Shaping a nanobody against a YlbF family regulator

The target was a bacterial YlbF family regulator, possibly a single domain of the full protein. Its site consisted of helical surfaces and a short, acidic loop.

Target sequence: MSEVERLTDELCRAIRTSREYAEYKEAYKILEQYPGLLRETNELRRQNFELQNSEDSDGMFDRVETFRKNYAELRKHQEVSDFLQAELCLARMVQSIGNAVTGCLDMNVDFLD

Starting nanobody sequence: QVQLQESGGGLVQAGDSLRLSCAASGRPISFKIMGWFRQAPGKEREFVAASGSGTKYADSVKGRFTISRNNAKNTVYLQMNSLKPEDTAVYYCVAIGLEPENPNTRPILKVYWGQGTQVTVSS

In silico complex, binder last:
Amino acid sequence: MSEVERLTDELCRAIRTSREYAEYKEAYKILEQYPGLLRETNELRRQNFELQNSEDSDGMFDRVETFRKNYAELRKHQEVSDFLQAELCLARMVQSIGNAVTGCLDMNVDFLD
Amino acid sequence: QVQLQESGGGLVQAGDSLRLSCAASGRPISFKIMGWFRQAPGKEREFVAASGSGTKYADSVKGRFTISRNNAKNTVYLQMNSLKPEDTAVYYCVAIGLEPENPNTRPILKVYWGQGTQVTVSS
């Protein structure tokens, strides 16, 4: 096992034992005790992805306004709010790690000019 | 905060042309879509035109109205030709962009509305 592979394994173990991951797992476990809320939460997460990648100009304005109203209403449930917060915190940690890994390289990219 | 301000409305005669402008001010933001809606007295607000990755027009204005943007100035324009009395309405600038992330929420899309500018077309 290379030094890089060994340190990668240690990093993954640290992530899996992190507070961010523990809070994510606990928040998800609580949310899944409410199958209706879980289903609605996943549907709104899917809609958000589709809206950000959609080009339907005449229907888009109404869809965004409706999505925002439904999202705000769903977040009134503490279980949903806690899960979305925990997911965001975990996502930020993972993104920061990814940025550090890619940012440590000095690769020549002049061919892209 | 982001504000949209329309200009260029007024009173014209049927067959005339008019050019509306809408400038965004406040926090710098890149809008995914900018466009126009209109509302005639006693009617519901209706879509007119939008500019995003391409352009879209309501059927009632195709061939007569042209939307364009200056992204460097966060400004959208609506050139309205061959105006008809049926085009009489308050015209609203509209835009869609990501609301910036705060510590507690993931950014999601938001619709921004202008205050409106009156267009009146007499016969």
């Amino acid at each position: 096992m290379s030094e890089v592979e060994r340190l990668t394994d240690e990093l993954c173990r640290a992530i899996r034992t992190s507070r961010e991951y523990a809070e994510y797992k606990e928040a998800y476990k609580i949310l899944e005790q409410y199958p209706g809320l879980l289903r609605e939460t996943n549907e709104l997460r899917r809609q958000n992805f589709e809206l950000q990648n959609s080009e339907d100009s005449d229907g888009m304005f109404d869809r965004v306004e409706t999505f925002r109203k439904n999202y705000a209403e769903l977040r009134k449930h503490q279980e949903v709010s806690d899960f979305l917060q925990a997911e965001l915190c975990l996502a930020r940690m993972v993104q920061s790690i990814g940025n550090a890994v890619t940012g440590c390289l000095d690769m020549n990219v002049d061919f892209l000019d | 905060q982001v504000q949209l301000q329309e200009s260029g409305g007024g009173l014209v005669q049927a067959g005339d042309s008019l050019r509306l402008s809408c400038a965004a001010s406040g926090r710098p933001i890149s809008f995914k879509i900018m466009g126009w809606f209109r509302q005639a007295p006693g009617k519901e607000r209706e879509f007119v035109a939008a500019s995003g990755s391409g352009t879209k027009y309501a059927d009632s204005v195709k061939g007569r109205f042209t939307i364009s943007r200056n992204n460097a100035k966060n400004t959208v324009y609506l050139q309205m030709n061959s105006l008809k009395p049926e085009d009489t309405a308050v015209y609203y600038c509209v835009a869609i962009g990501l609301e910036p992330e705060n510590p507690n929420t993931r950014p999601i899309l938001k619709v921004y509305w202008g205050q409106g500018t009156q267009v009146t077309v007499s016969s």

All structures and binding effects described here were computed, and none was measured. Residues are numbered sequentially along each chain, without an antibody numbering scheme.

In the starting model, the nanobody's I33, F37, A50, V94, I96 and V111 gathered around the target's F61, while CDR1 and CDR2 met the acidic loop, S54 to D58. The long CDR3 ran from the target's Q52, past R68 and Y71, to L88 and R92. Each step made one or more swaps in the best design so far, called the reference. Swaps always refer to nanobody residues.

The first step, I96V in CDR3, was predicted to make binding about the same, and the reference stayed. Isoleucine had rested against the target's M60, F61 and V64, whereas valine, one carbon shorter, reached only F61. This suggested that the position could tolerate a slightly smaller hydrophobic side chain.

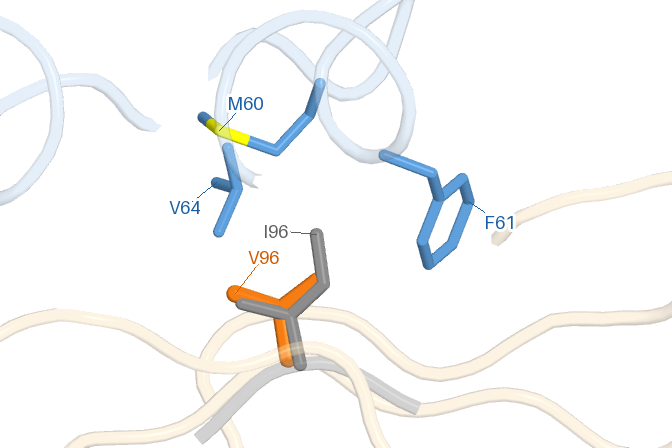
I96V beside the target's M60, F61 and V64, with the old side chain in gray, the new one in orange and target residues in blue. Here and below, any dashes link polar atoms that lie close in one sampled model; the text follows the consensus of the predictions, so the two can differ.

In step two, variant L109I had far lower predicted affinity than the reference and was dropped. This CDR3 leucine had nestled among the target's L51, Q52 and V64, with its backbone hydrogen-bonded to R68. With isoleucine, the nanobody could not be placed reliably. The two residues have the same size but branch at different carbons, so the site probably depended on leucine's shape.

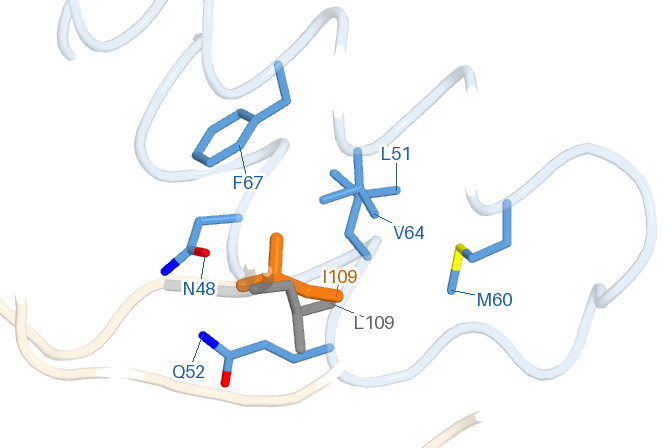
L109I among the target's L51, Q52, M60, V64 and F67.

Step three combined A50G in CDR2 with L98W and P103L in CDR3. Modelled binding deteriorated sharply, and the swaps were discarded. A50 had touched the target's F61, L98 had lain against Q52, and the backbone of P103 had bonded to R92. No dependable complex emerged. A bulky tryptophan or the loss of proline's stiffness could have unsettled CDR3, but the effects could not be separated.

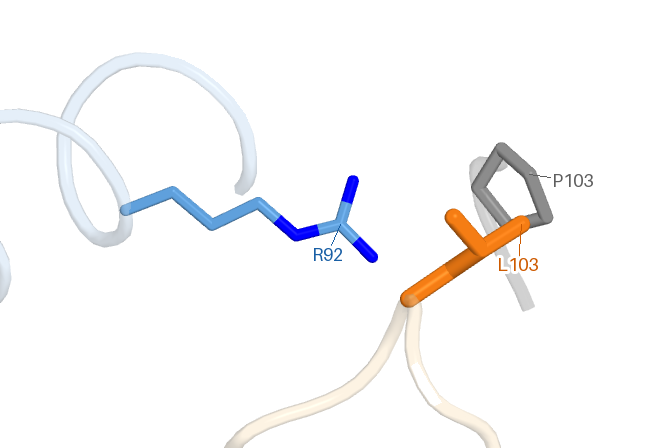
P103L near the target's R92, with the variant laid onto the earlier design's pose.

Step four, I33Y in CDR1 with N102W and N104T in CDR3, was predicted to make binding much weaker and was not kept. I33 had sat against the target's M60 and F61, N102 had bonded to R92 through its backbone, and N104 had only brushed R75, Q85 and L88. The variant's position on the target was uncertain. Crowding by either new aromatic side chain was a plausible cause.

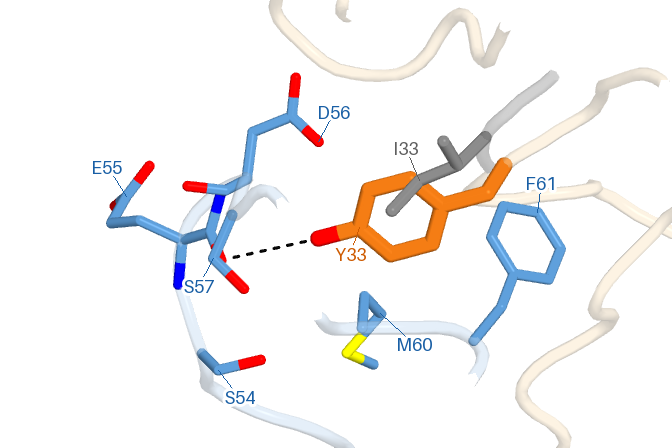
I33Y beside the target's S54 to S57, M60 and F61.

In step five, the variant with S53R in CDR2 and R106Y in CDR3 had higher predicted affinity and became the reference. S53 had contacted the target's E55 and bonded to it through the backbone, while arginine formed a salt bridge with it. R106 had leaned on L88, whereas tyrosine lay against Y71 and L84 and hydrogen-bonded to E87. A ring tipped with a hydroxyl seemed well suited to this hydrophobic patch with an acidic edge. The backbone of the nanobody's P107 also gained a bond to the target's N48. Either swap could have contributed to the gain.

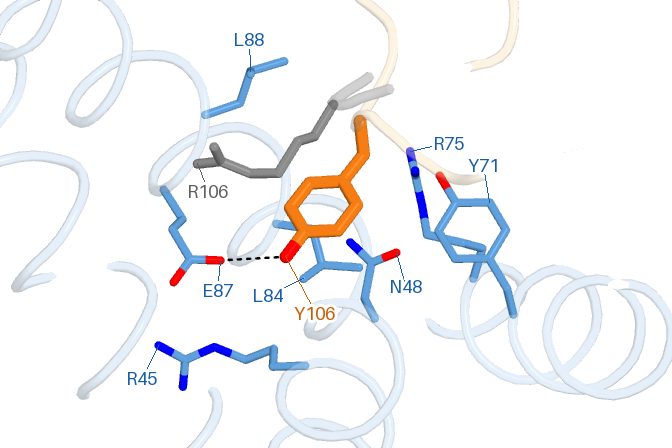
R106Y among the target's N48, Y71, R75, L84, E87 and L88.

Step six brought A50N in CDR2 together with Y106N and I108S in CDR3. Computed binding deteriorated greatly, so the reference stood. A50 had only grazed the target's S57, but Y106 had engaged Y71, L84 and E87, and I108 had covered F67, R68 and Y71. No trustworthy arrangement was found. Small polar residues at 106 and 108 probably stripped away much of the hydrophobic surface facing Y71.

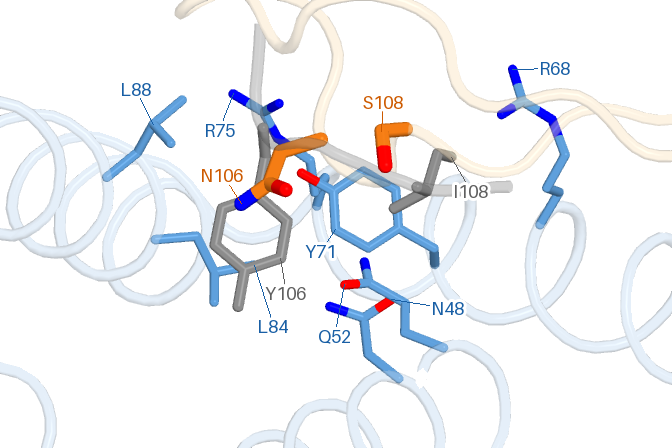
Y106N and I108S near the target's R68, Y71, L84 and L88.

Step seven, P107V with L109F in CDR3, was predicted to make binding far weaker and was set aside. The backbone of P107 had bonded to the target's N48 and Q52, close to where L109 met L51, Q52 and V64. The model could not settle on a complex. Phenylalanine may have fitted the leucine's place poorly, and valine may have loosened a backbone that proline had held in shape.

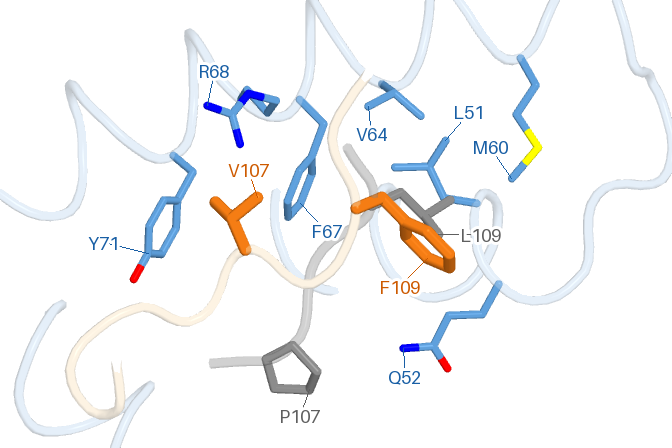
L109F and P107V near the target's L51, Q52, V64, F67 and Y71.

In step eight, the variant with I33V in CDR1 and L98A and L109T in CDR3 had much lower predicted affinity and was rejected. I33 had contacted the target's S57, M60 and F61, L98 had skimmed Q52, and L109 had filled the space by L51 and V64. The new contacts could not be read reliably. All the swaps shrank hydrophobic side chains, but threonine was a natural suspect, being polar and branched like the isoleucine of step two.

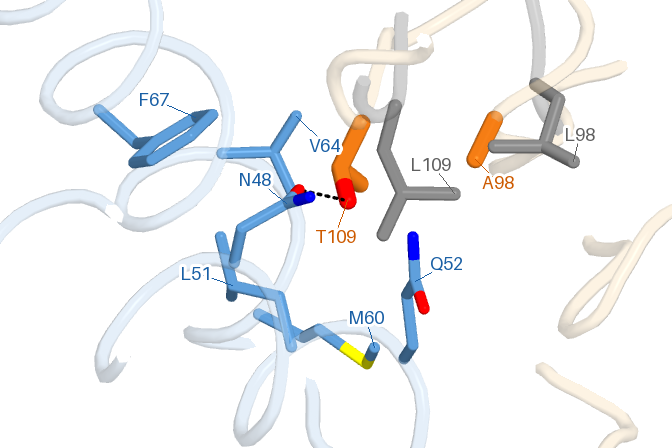
L109T and L98A near the target's L51, Q52, M60 and V64.

Step nine paired R53S in CDR2 with L98K and E99D in CDR3. Modelled binding remained comparable, leaving the reference unchanged. Serine stayed against the target's E55 without the salt bridge, K98 gave up a faint contact with Q52, and D99 preserved the salt bridge to R68. Elsewhere, the nanobody's Y106 lost its bond to E87, its N104 gained one to R92, and its K110 no longer held a positive charge close to R68. These gains and losses may have cancelled out.

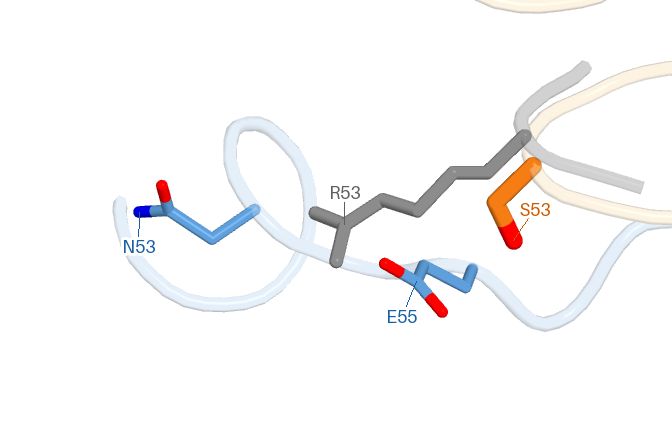
R53S beside the target's N53 and E55.

Step ten, I96P, P103A and P107K in CDR3, was predicted to make binding much weaker and was not carried forward. I96 had contacted the target's M60, F61 and V64, while the proline backbones had bonded to R92 from position 103 and to N48 and Q52 from 107. No convincing complex remained. Proline restricts backbone angles, so adding one and removing two may have reshaped the loop.

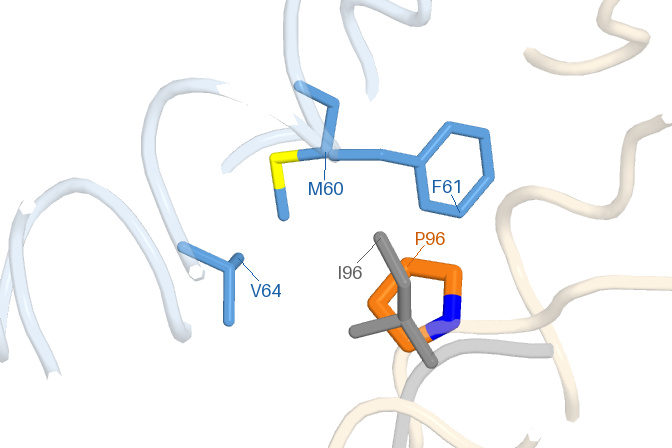
I96P beside the target's M60, F61 and V64.

In step eleven, the variant with K32L in CDR1 and L98T and Y106W in CDR3 had far lower predicted affinity and was dropped. K32 had hydrogen-bonded to the target's backbone at Q52 and S54, which a leucine side chain cannot do. L98 had made little contact, and Y106 had offered its hydroxyl to E87. The variant could not be positioned with confidence, perhaps because it lost the lysine's bonds or because tryptophan was too wide.

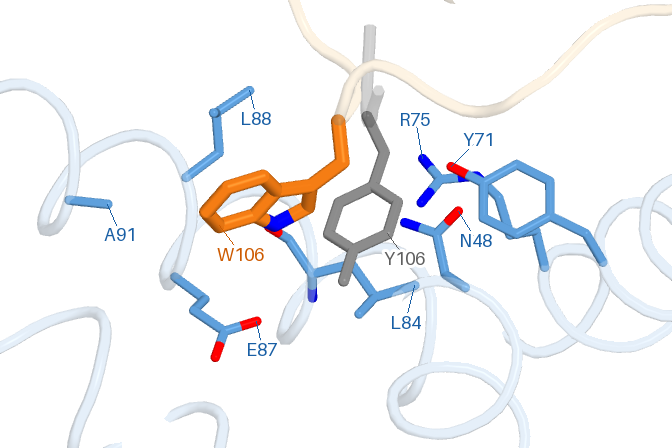
Y106W among the target's Y71, R75, L84, E87 and L88.

Step twelve introduced R53S and G54K in CDR2 and L98I in CDR3. Computed binding remained comparable, and the reference was retained. Serine traded the salt bridge with the target's E55 for a hydrogen bond to its backbone. K54 just reached E55, where glycine had made no lasting contact, and I98 sat more fully against Q52. Together with step nine, this suggested that the salt bridge from position 53 was dispensable.

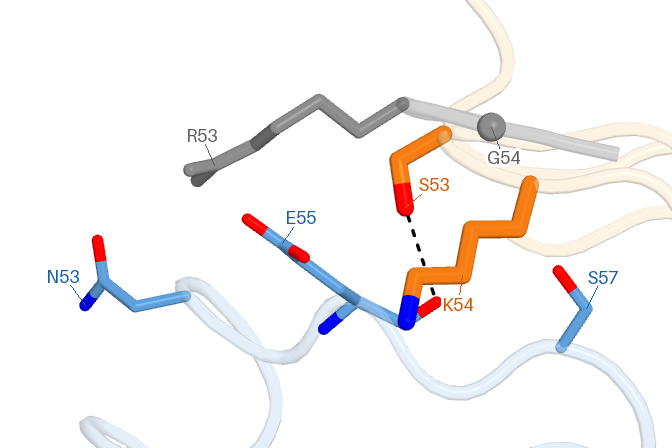
R53S and G54K near the target's N53, E55 and S57.

Step thirteen, M34W in CDR1 with N102D and T105G in CDR3, was predicted to make binding stronger, and this variant became the reference. Unlike methionine, W34 lightly touched the target's F61. D102 lost the backbone bond to R92, and G105, like threonine, only brushed L88 and R92. The nanobody's K32 lost contact with M60, while its K110 no longer brought a like charge close to R68. Reduced repulsion or glycine's flexibility may have helped, but the contacts did not clearly explain the gain.

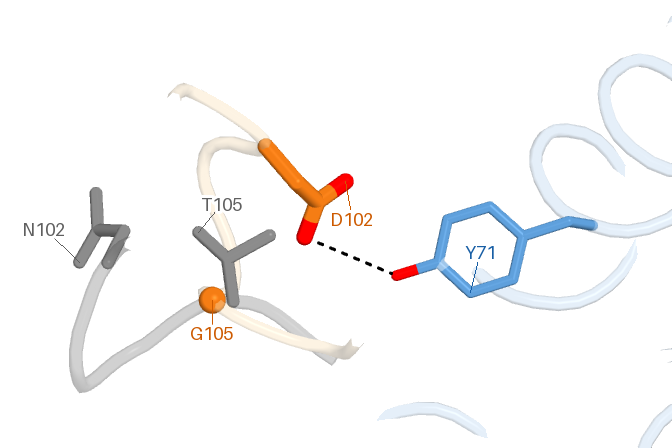
T105G and N102D near the target's Y71.

In step fourteen, the variant with R53S in CDR2 and D102N and N104Y in CDR3 had lower predicted affinity and was not kept. Serine added hydrogen bonds to the target's E55, and neither residue at 102 made a steady contact. N104 had bonded to Q85 through its backbone, whereas Y104 only grazed Q85 and L88. Losing that bond or the charge at 102 might have mattered, but no swap could be singled out.

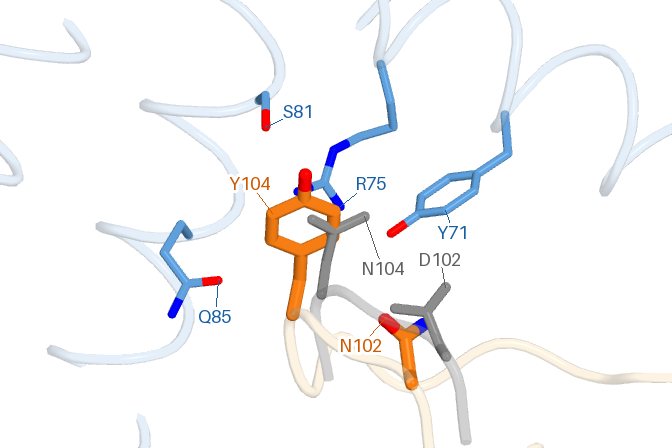
N104Y and D102N near the target's Y71, R75, S81 and Q85.

Step fifteen made D102I and P107Q in CDR3. Modelled binding deteriorated severely, and the reference stayed. Position 102 still had no stable partner, and Q107 kept the backbone bonds to the target's N48 and Q52. However, the nanobody's N104 and Y106 lost their bonds to Q85 and E87, and its K110 again brought its charge near R68. The swaps seemed to act indirectly, by shifting the rest of the loop.

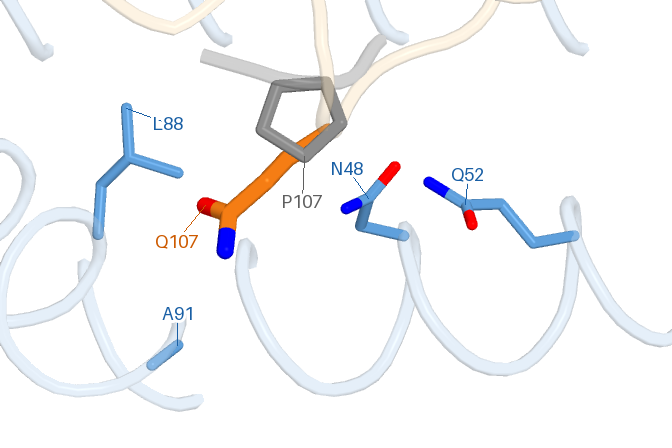
P107Q near the target's N48, Q52, L88 and A91.

Step sixteen, N104Y alone in CDR3, was predicted to make binding stronger and was adopted. Tyrosine kept the backbone bond to the target's Q85 and also lay against R75, whose long, flat-ended side chain is a good partner for an aromatic ring. The nanobody's D102 came to rest on Y71, and its K32 gained a bond to the backbone of L51. The loss in step fourteen therefore probably came from the accompanying swaps or their combination with tyrosine.

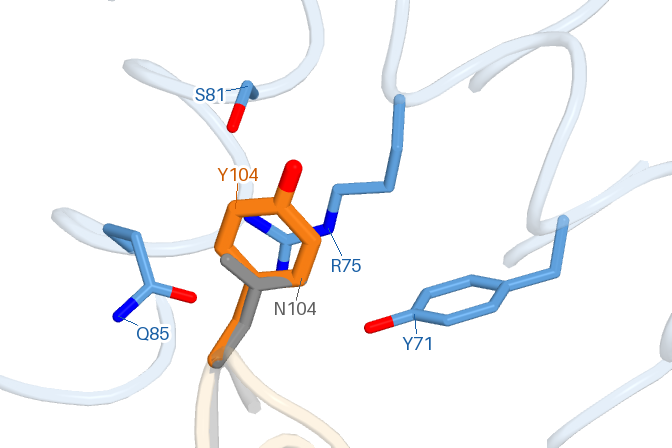
N104Y near the target's Y71, R75, S81 and Q85.

This variant was the best overall, carrying M34W, S53R, N102D, N104Y, T105G and R106Y. Its predicted binding was far stronger than that of the starting nanobody, and its interface was modelled with confidence.

Final nanobody sequence: QVQLQESGGGLVQAGDSLRLSCAASGRPISFKIWGWFRQAPGKEREFVAASGRGTKYADSVKGRFTISRNNAKNTVYLQMNSLKPEDTAVYYCVAIGLEPEDPYGYPILKVYWGQGTQVTVSS

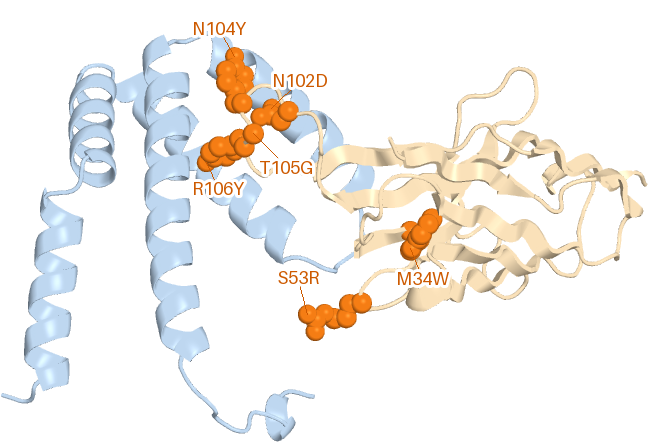
The final complex, with the target in pale blue, the nanobody in pale orange and the side chains that differ from the start as orange spheres.

The predictions favored a hydrophobic cradle for the target's M60, F61 and V64, built from the nanobody's I33, F37, V94, I96 and V111, with valine tolerated at 96. They favored leucine at 109 against L51, Q52 and V64, and retained I108 against F67 and Y71. Tyrosine suited both 104, beside R75, and 106, among Y71, L84, E87 and L88. Polar support came from the nanobody's K32 reaching the target's backbone, an acidic residue at 99 facing R68, D102 bonding to Y71, and the backbone of P107 meeting N48 and Q52. Positions 53 and 98 appeared more forgiving.

The predictions most clearly disfavored replacing L109, even with isoleucine. They also cautioned against removing the CDR3 prolines, replacing K32, altering I33, Y106 or I108, and giving up D102, although those swaps were only tried in combination with others.